Target sequence (a Nif11 domain-containing protein from Pseudomonadota, possibly a single domain of it): MSVESAKAYINRMRTDEAFRHTVNEGSEDEAASWALLKEHGYEFSMTEFRQAQDEIYAENGITPL

Starting binder sequence (an antibody Fv): VH: EVQLVQSGAEVKKPGESLKISCKGSGYSFTNYWIGWVRQMPGKGLEWMGIIYPGDSDTRYSPSFQGQVTISADKSITTAYLQWSSLKASDTAMYYCARDRFFGFAFIAPLWGQGTLVTVSS VL: DIVMTQTPLSSPVTLGQPASISCRSSQSVVIFERIQELSWLQQRPGQPPRLLIYEASNRASGVPDRFSGSGAGTDFTLKISRVEAEDVGVYYCMQTKHVPATFGGGTKVEIK

In silico complex, binder last:
Amino acid sequence: MSVESAKAYINRMRTDEAFRHTVNEGSEDEAASWALLKEHGYEFSMTEFRQAQDEIYAENGITPL
Amino acid sequence: EVQLVQSGAEVKKPGESLKISCKGSGYSFTNYWIGWVRQMPGKGLEWMGIIYPGDSDTRYSPSFQGQVTISADKSITTAYLQWSSLKASDTAMYYCARDRFFGFAFIAPLWGQGTLVTVSS
Amino acid sequence: DIVMTQTPLSSPVTLGQPASISCRSSQSVVIFERIQELSWLQQRPGQPPRLLIYEASNRASGVPDRFSGSGAGTDFTLKISRVEAEDVGVYYCMQTKHVPATFGGGTKVEIK
Repeated sequence: MSVESAKAYINRMRTDEAFRHTVNEGSEDEAASWALLKEHGYEFSMTEFRQAQDEIYAENGITPL
Repeated sequence: EVQLVQSGAEVKKPGESLKISCKGSGYSFTNYWIGWVRQMPGKGLEWMGIIYPGDSDTRYSPSFQGQVTISADKSITTAYLQWSSLKASDTAMYYCARDRFFGFAFIAPLWGQGTLVTVSS
Repeated sequence: DIVMTQTPLSSPVTLGQPASISCRSSQSVVIFERIQELSWLQQRPGQPPRLLIYEASNRASGVPDRFSGSGAGTDFTLKISRVEAEDVGVYYCMQTKHVPATFGGGTKVEIK
């Protein structure tokens, strides 16, 4: 588990449209979502995800919601 | 079943306080952003703000900053929208909505049924 | 604030005919060069809003394929290929790129 794993996931979502659509399709089922991410080698906590998201958004000049 | 259930309709007078609720069930409440949306009678939708119940990170539209308080109680899986002093212009339907899991931005796939707030003399 | 402008304000449609709704943003709603932070919502009479389309063109779970979204940057379109009675309601576009998130003024679809 790490912030770096969460950053890797976010960067995959930015660049891999097929992966992004797969994740978004399953996003209403939390357990399936975690299982999918682990299957692709991503492990992080929600705290780590939110830290990674904030850092990447800041690096890209995006104002988060 | 995954759902958001809002508190019942309110009839209030100007100057009174009010706290309305949005109870989430069937999912991990602390892991999803909850947003509040206002719809004035016969009008469109207005985004008011969002909260992440896991750490209470709360973000407001500038139009609503200082006008309302958004909060959550994770022990009873409930988000709140609160006024300290209601105005007649607060008469509206209020919706809560939950974000998707692992999204870039709030897209609101799940909505509460709405709470009608009527503020009149 | 990003201003979202919808046209038309009202779209009366004969059952079984197409409807087309336009949404234009005052600035680009694109993040990370490619992702359109633009959603479409449906609100049937007396009901809460319902998510139809996210990222400009992706249908949400359970949304019929007669609904399609297109566009990029600042200009977006929602199409209903064959309007059914249950499609009556108000349709909103929503941007979520910048705080505050903002909605278009709505387009009322009704059967004539």

Binder residues carry the prefix H: for the heavy chain or L: for the light chain, and target residues have none. Numbering is sequential along each chain. All structures and binding outcomes described here come from computation, not from experiment.

The site is largely helical. In the starting design, CDR-H3 lies against a hydrophobic surface that includes Tyr9, Met13, Trp34, Met46, Phe49 and Tyr57. CDR-H1 meets Glu30, and CDR-H2 forms salt bridges with Arg50 and Asp54. The light chain reaches Arg20, Asn24 and the target's C-terminal tail, from Ile62 to Leu65. Each mutant is built on the best design so far, the incumbent, and compared with it.

## Mutant 1: H:D57E

H:D57E is predicted to be binding-neutral. H:Asp57 in CDR-H2 forms a salt bridge with Arg50, and glutamate preserves it, while L:Ala101 gains contact with Leu65. The flexible arginine can apparently pair with an acid of either length. The starting design remains the incumbent.

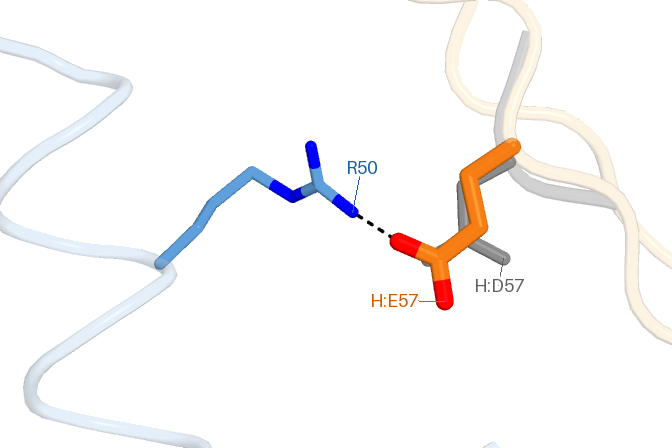
H:D57E beside Arg50, with the old side chain in gray, the new one in orange and the target in blue. Throughout, dashed lines are the polar contacts of just the one model drawn; some don't hold up in repeat predictions, and the text doesn't count them.

## Mutant 2: L:I35G

For the L:I35G variant, we'd expect binding to be weaker than the incumbent's. L:Ile35 in CDR-L1 rests against Arg20, whereas glycine makes no lasting contact, and H:Phe102 also loses Phe49. Removing the side chain probably uncovers the arginine's aliphatic stem and may loosen the loop. The swap is dropped.

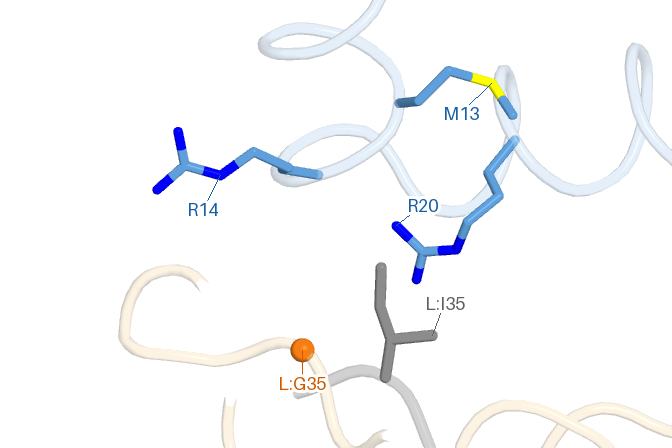
L:I35G with Met13, Arg14 and Arg20.

## Mutant 3: H:N31S and H:R100L

Once H:N31S and H:R100L are made, the binder is predicted to grip the target more loosely than the incumbent does. In CDR-H1, serine keeps the hydrogen bond to Glu30 but packs against that residue instead of Met46. In CDR-H3, leucine replaces a hydrogen bond to Asn24 with packing against Asn24 and Ser27.

H:Tyr32 gains a hydrogen bond to the Ser27 backbone, while the H:Gly103 backbone loses one to Gln53. The lost polar contacts may outweigh the gains, but neither swap can be blamed alone. Neither is kept.

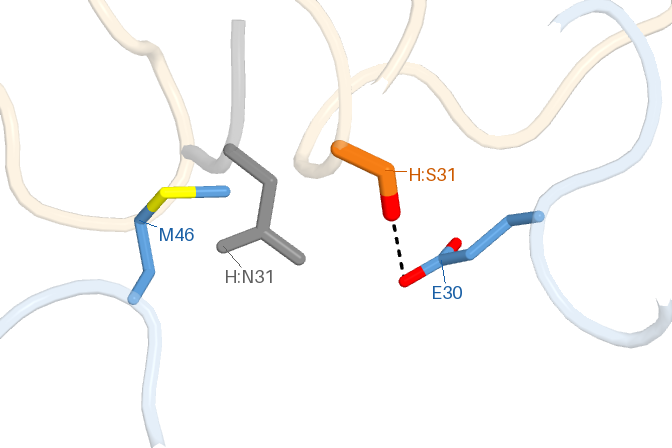
H:N31S with Glu30 and Met46.

## Mutant 4: H:I50A and H:D57Y

The variant with H:I50A and H:D57Y shows poorer predicted binding. Both positions lie in CDR-H2. Alanine no longer reaches Leu65, and tyrosine lies against Arg50 without the charge needed for a salt bridge. H:Tyr52 shifts from Arg50 to Met46, which H:Phe101 releases. New contacts from L:His98 to Ile62 and Thr63 apparently do not compensate, and the incumbent stands.

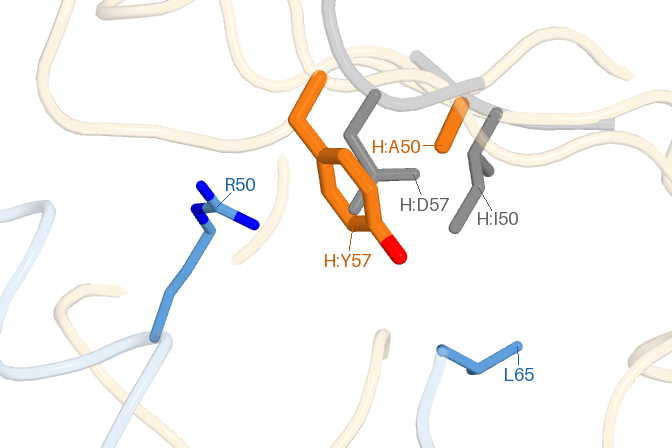
H:D57Y and H:I50A with Arg50 and Leu65.

## Mutant 5: H:F102L

H:F102L is a large gain for predicted binding. H:Phe102 in CDR-H3 sits in a pocket formed by Tyr9, Ser33, Trp34, Leu37, Phe44, Met46 and Phe49. Leucine retains Tyr9, Trp34, Met46 and Phe49, and its backbone forms a hydrogen bond to Tyr9. The smaller, more flexible side chain may fit this hydrophobic pocket with less strain than the ring. This mutant becomes the incumbent.

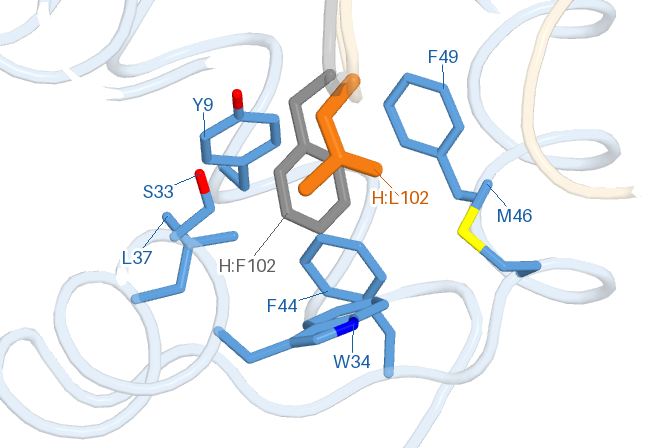
H:F102L among Tyr9, Ser33, Trp34, Leu37, Phe44, Met46 and Phe49.

## Mutant 6: H:N31M

For the H:N31M variant, we'd expect weaker binding than the incumbent's. Methionine still touches Met46 but gives up asparagine's hydrogen bond to Glu30. Elsewhere, H:Arg59 and H:Phe106 gain contacts with Leu65. A longer, nonpolar side chain may be a poor neighbour for the acidic Glu30, and the swap is not carried forward.

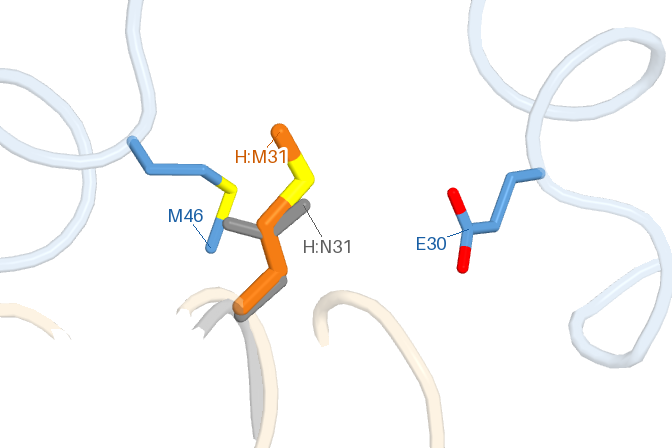
H:N31M with Glu30 and Met46.

## Mutant 7: H:F104L

Once H:F104L is made, the binder is expected to hold the target more tightly than the incumbent does. H:Phe104 in CDR-H3 packs against Ile10, Met13, Arg14 and Tyr57. Leucine keeps the first three and the backbone hydrogen bond to Tyr57, giving up the Tyr57 packing and a backbone hydrogen bond to Gln53. These losses do not explain the gain, though a compact aliphatic group may settle more easily against the helix. The swap joins H:F102L in the incumbent.

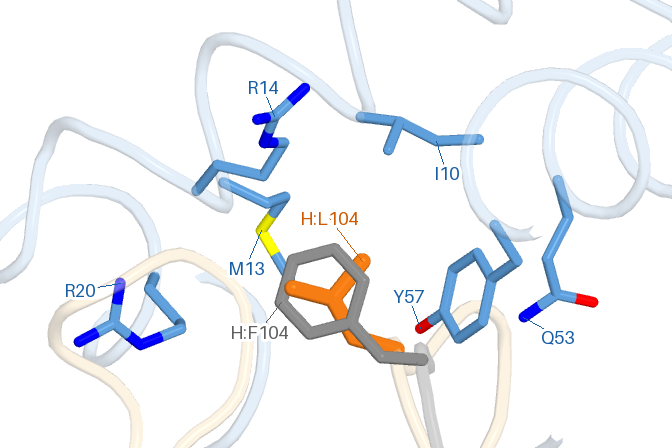
H:F104L with Ile10, Met13, Arg14, Arg20, Gln53 and Tyr57.

## Mutant 8: H:N31I and H:L104K

The variant with H:N31I and H:L104K shows poorer modelled binding. Isoleucine, like methionine, retains Met46 without bonding to Glu30. Lysine leaves the Ile10, Met13 and Arg14 patch and loses the backbone bond to Tyr57. It instead lies along Gln53 and Pro64, near the like charge of Arg50, and forms a salt bridge with Asp54 as H:Arg59 loses its own. Vacating the patch is a plausible cost, although the swaps are not separated. Both are dropped.

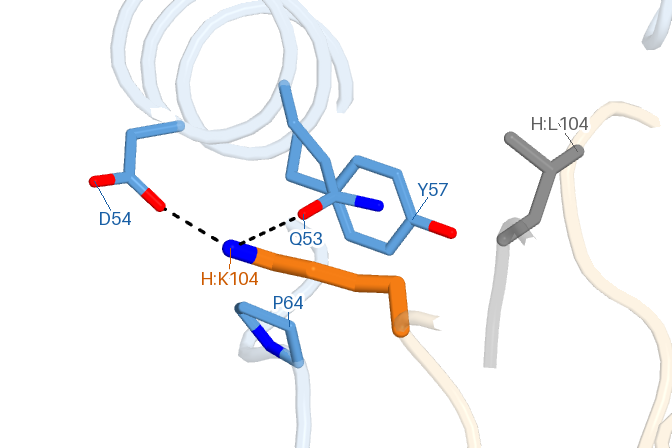
H:L104K with Gln53, Asp54, Tyr57 and Pro64, the old binder overlaid on the new pose.

## Mutant 9: H:D55N and H:F101L

Together, H:D55N and H:F101L are computed to be binding-neutral. H:Asp55 in CDR-H2 only grazes Arg50 in the incumbent, so asparagine's lack of contact probably costs little. In CDR-H3, leucine keeps Glu30 and Met46 but lets go of Ser27, Ser33 and Trp34, suggesting that the ring's wider reach adds little. The incumbent is unchanged.

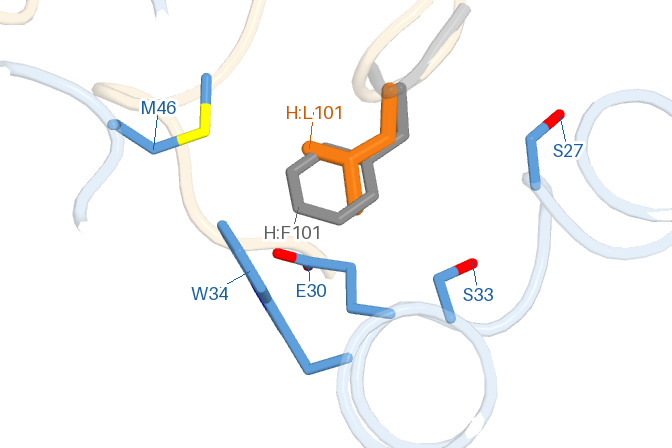
H:F101L with Ser27, Glu30, Ser33, Trp34 and Met46.

## Mutant 10: L:K97R and L:V99S

With L:K97R and L:V99S, we'd expect binding to be stronger than the incumbent's. Both lie in CDR-L3, facing the target's tail. Lysine only brushes Ile62 and Thr63, whereas arginine packs against Ile62. Serine stays against Leu65 but loses valine's Thr63 contact and its backbone hydrogen bond with Leu65.

L:Ile31 gains Tyr57 and L:Thr96 gains Leu65, while H:Ile50 leaves Leu65. Hydrogen bonds from H:Asn31 to Glu30 and from L:Arg34 to Thr15 also disappear. The light chain may be seated better overall, but neither swap can take sole credit. Both enter the incumbent.

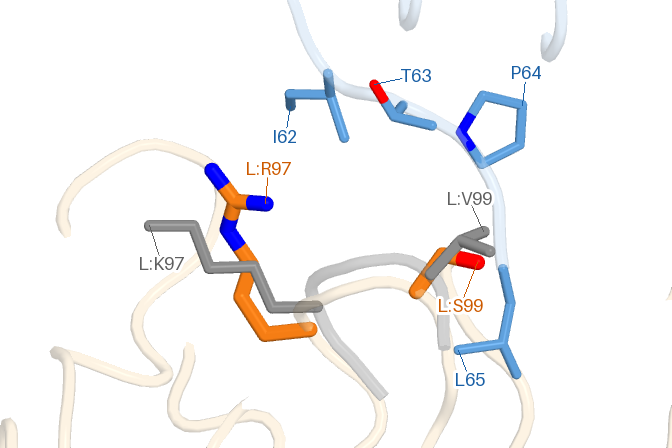
L:V99S and L:K97R with Ile62, Thr63, Pro64 and Leu65.

## Mutant 11: H:F101L

Once H:F101L is made alone, the binder is predicted to grip about as tightly as the incumbent does. Leucine retains only Glu30, losing Ser27, Ser33, Trp34 and Met46, and H:Arg59 parts from Asp54 and Pro64. As in mutant 9, the ring appears dispensable despite its broad footprint. The incumbent keeps H:Phe101.

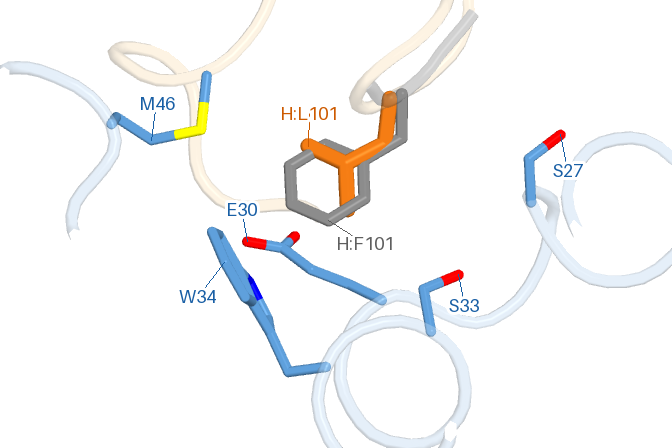
H:F101L beside Ser27, Glu30, Ser33, Trp34 and Met46.

## Mutant 12: H:L102F

The H:L102F variant shows far poorer predicted binding. The restored ring regains Ser33, Leu37 and Phe44, and this time the backbone hydrogen bond to Tyr9 persists. Around Glu30, H:Asn31 regains a hydrogen bond, while H:Ser28 loses its backbone bond and H:Tyr32 its packing. Because both residues now bond to Tyr9, side-chain fit is the likelier source of leucine's advantage, with phenylalanine perhaps crowding the pocket. H:Leu102 stays.

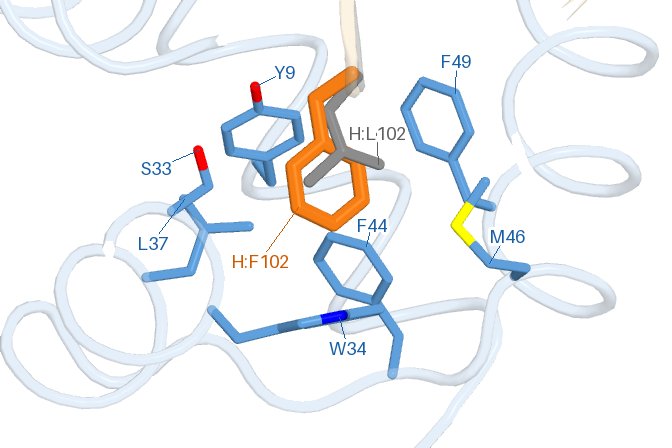
H:L102F among Tyr9, Ser33, Trp34, Leu37, Phe44, Met46 and Phe49.

## Mutant 13: H:W33Y and L:R97I

H:W33Y with L:R97I is a predicted loss for binding. In CDR-H1, tyrosine exchanges tryptophan's packing against Arg50 for a hydrogen bond. In CDR-L3, isoleucine only skims the tail where arginine packs against Ile62. H:Arg59 loses Asp54 and Pro64, although H:Ile50 and L:Thr96 add contacts with Leu65. Reduced packing at either swapped position could be responsible, and neither change is kept.

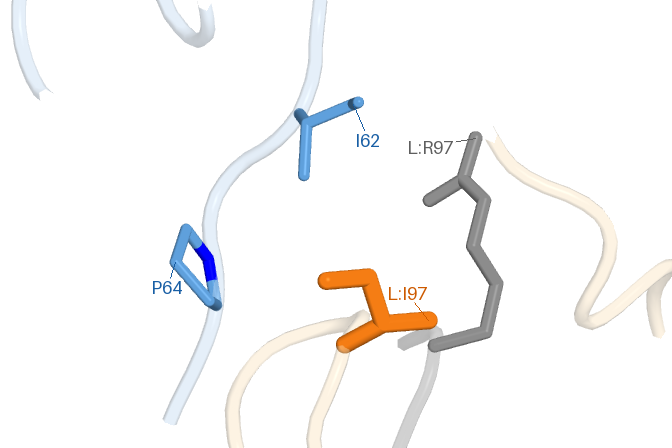
L:R97I with Ile62 and Pro64.

## Mutant 14: H:W33E and H:G103L

For the variant with H:W33E and H:G103L, we'd expect weaker binding than the incumbent's. Glutamate replaces the packing against Arg50 with a salt bridge, but the bridges from H:Asp55 to Arg50 and H:Arg59 to Asp54 are lost. H:Gly103 in CDR-H3 lightly touches Phe49 and Gln53, whereas leucine meets Asn24, and H:Arg100 gains a salt bridge with Glu28. Losing the indole or rearranging the loop around a new side chain may each carry a cost. The incumbent stands.

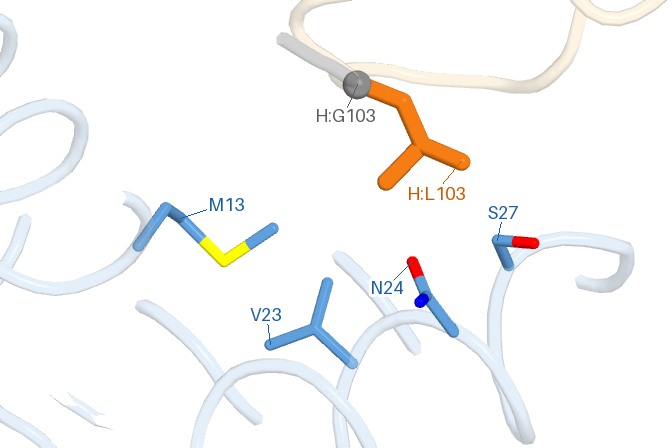
H:G103L with Met13, Val23, Asn24 and Ser27.

## Mutant 15: H:Y27K

Once H:Y27K is made, the modelled grip is looser than the incumbent's. H:Tyr27 in CDR-H1 has only marginal contact with Glu30, and lysine has no stable target partner. H:Tyr32 loses its hold on Glu30, as does the H:Ser28 backbone, although H:Asn31 bonds to it again and H:Tyr52 gains Met46. The tyrosine probably acts indirectly, by supporting the loop's shape, and it is retained.

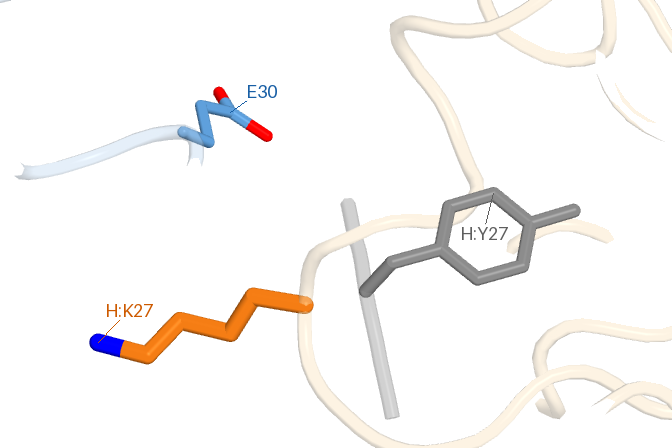
H:Y27K with Glu30.

## Mutant 16: H:W33R and L:A101P

The variant with H:W33R and L:A101P shows poorer computed binding. Arginine gives up tryptophan's contact with Arg50 and scarcely reaches Gln53. Proline in CDR-L3 touches Leu65 as alanine does, but H:Phe106 loses that residue. New contacts, including H:Asp57 packing against Arg50, seem insufficient. Replacing an aromatic face with a positive charge near Arg50 is plausibly unfavorable, though proline may contribute. Both swaps are dropped.

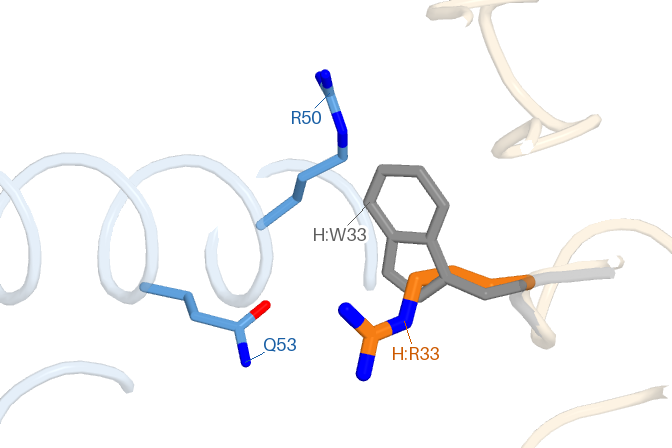
H:W33R with Arg50 and Gln53.

## Final design and target preferences

The overall best design is mutant 10, which carries H:F102L, H:F104L, L:K97R and L:V99S. It is predicted to bind far better than the start, and its interface is modelled with confidence.

Final sequence: VH: EVQLVQSGAEVKKPGESLKISCKGSGYSFTNYWIGWVRQMPGKGLEWMGIIYPGDSDTRYSPSFQGQVTISADKSITTAYLQWSSLKASDTAMYYCARDRFLGLAFIAPLWGQGTLVTVSS VL: DIVMTQTPLSSPVTLGQPASISCRSSQSVVIFERIQELSWLQQRPGQPPRLLIYEASNRASGVPDRFSGSGAGTDFTLKISRVEAEDVGVYYCMQTRHSPATFGGGTKVEIK

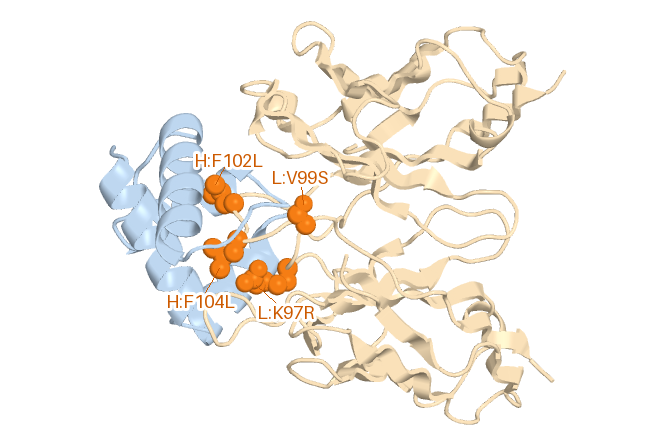
The final complex, with the target in pale blue, the binder in pale orange and side chains that differ from the start as orange spheres.

The predictions favor medium-sized aliphatic side chains at the core of the interface. Leucine is strongly preferred to phenylalanine at H:102, against Tyr9, Trp34, Met46 and Phe49. It is also preferred at H:104, against Ile10, Met13 and Arg14. H:101 accepts either residue, so a broader footprint alone is a poor guide to predicted binding.

Around this core, the favored designs meet Arg50 with H:Trp33 and an acid at H:57, support CDR-H1 near Glu30 with H:Tyr27, and cover Arg20 with L:Ile35. Along the target's tail, L:Arg97 and L:Ser99 are favored as a pair.

The predictions argue most directly against phenylalanine at H:102 or H:104, glycine at L:35, methionine at H:31 and lysine at H:27. They also disfavor lysine at H:104 and the tested replacements of H:Trp33, H:Ile50, H:Arg100 and H:Gly103, along with loss of the acid at H:57, although that evidence comes only from paired swaps.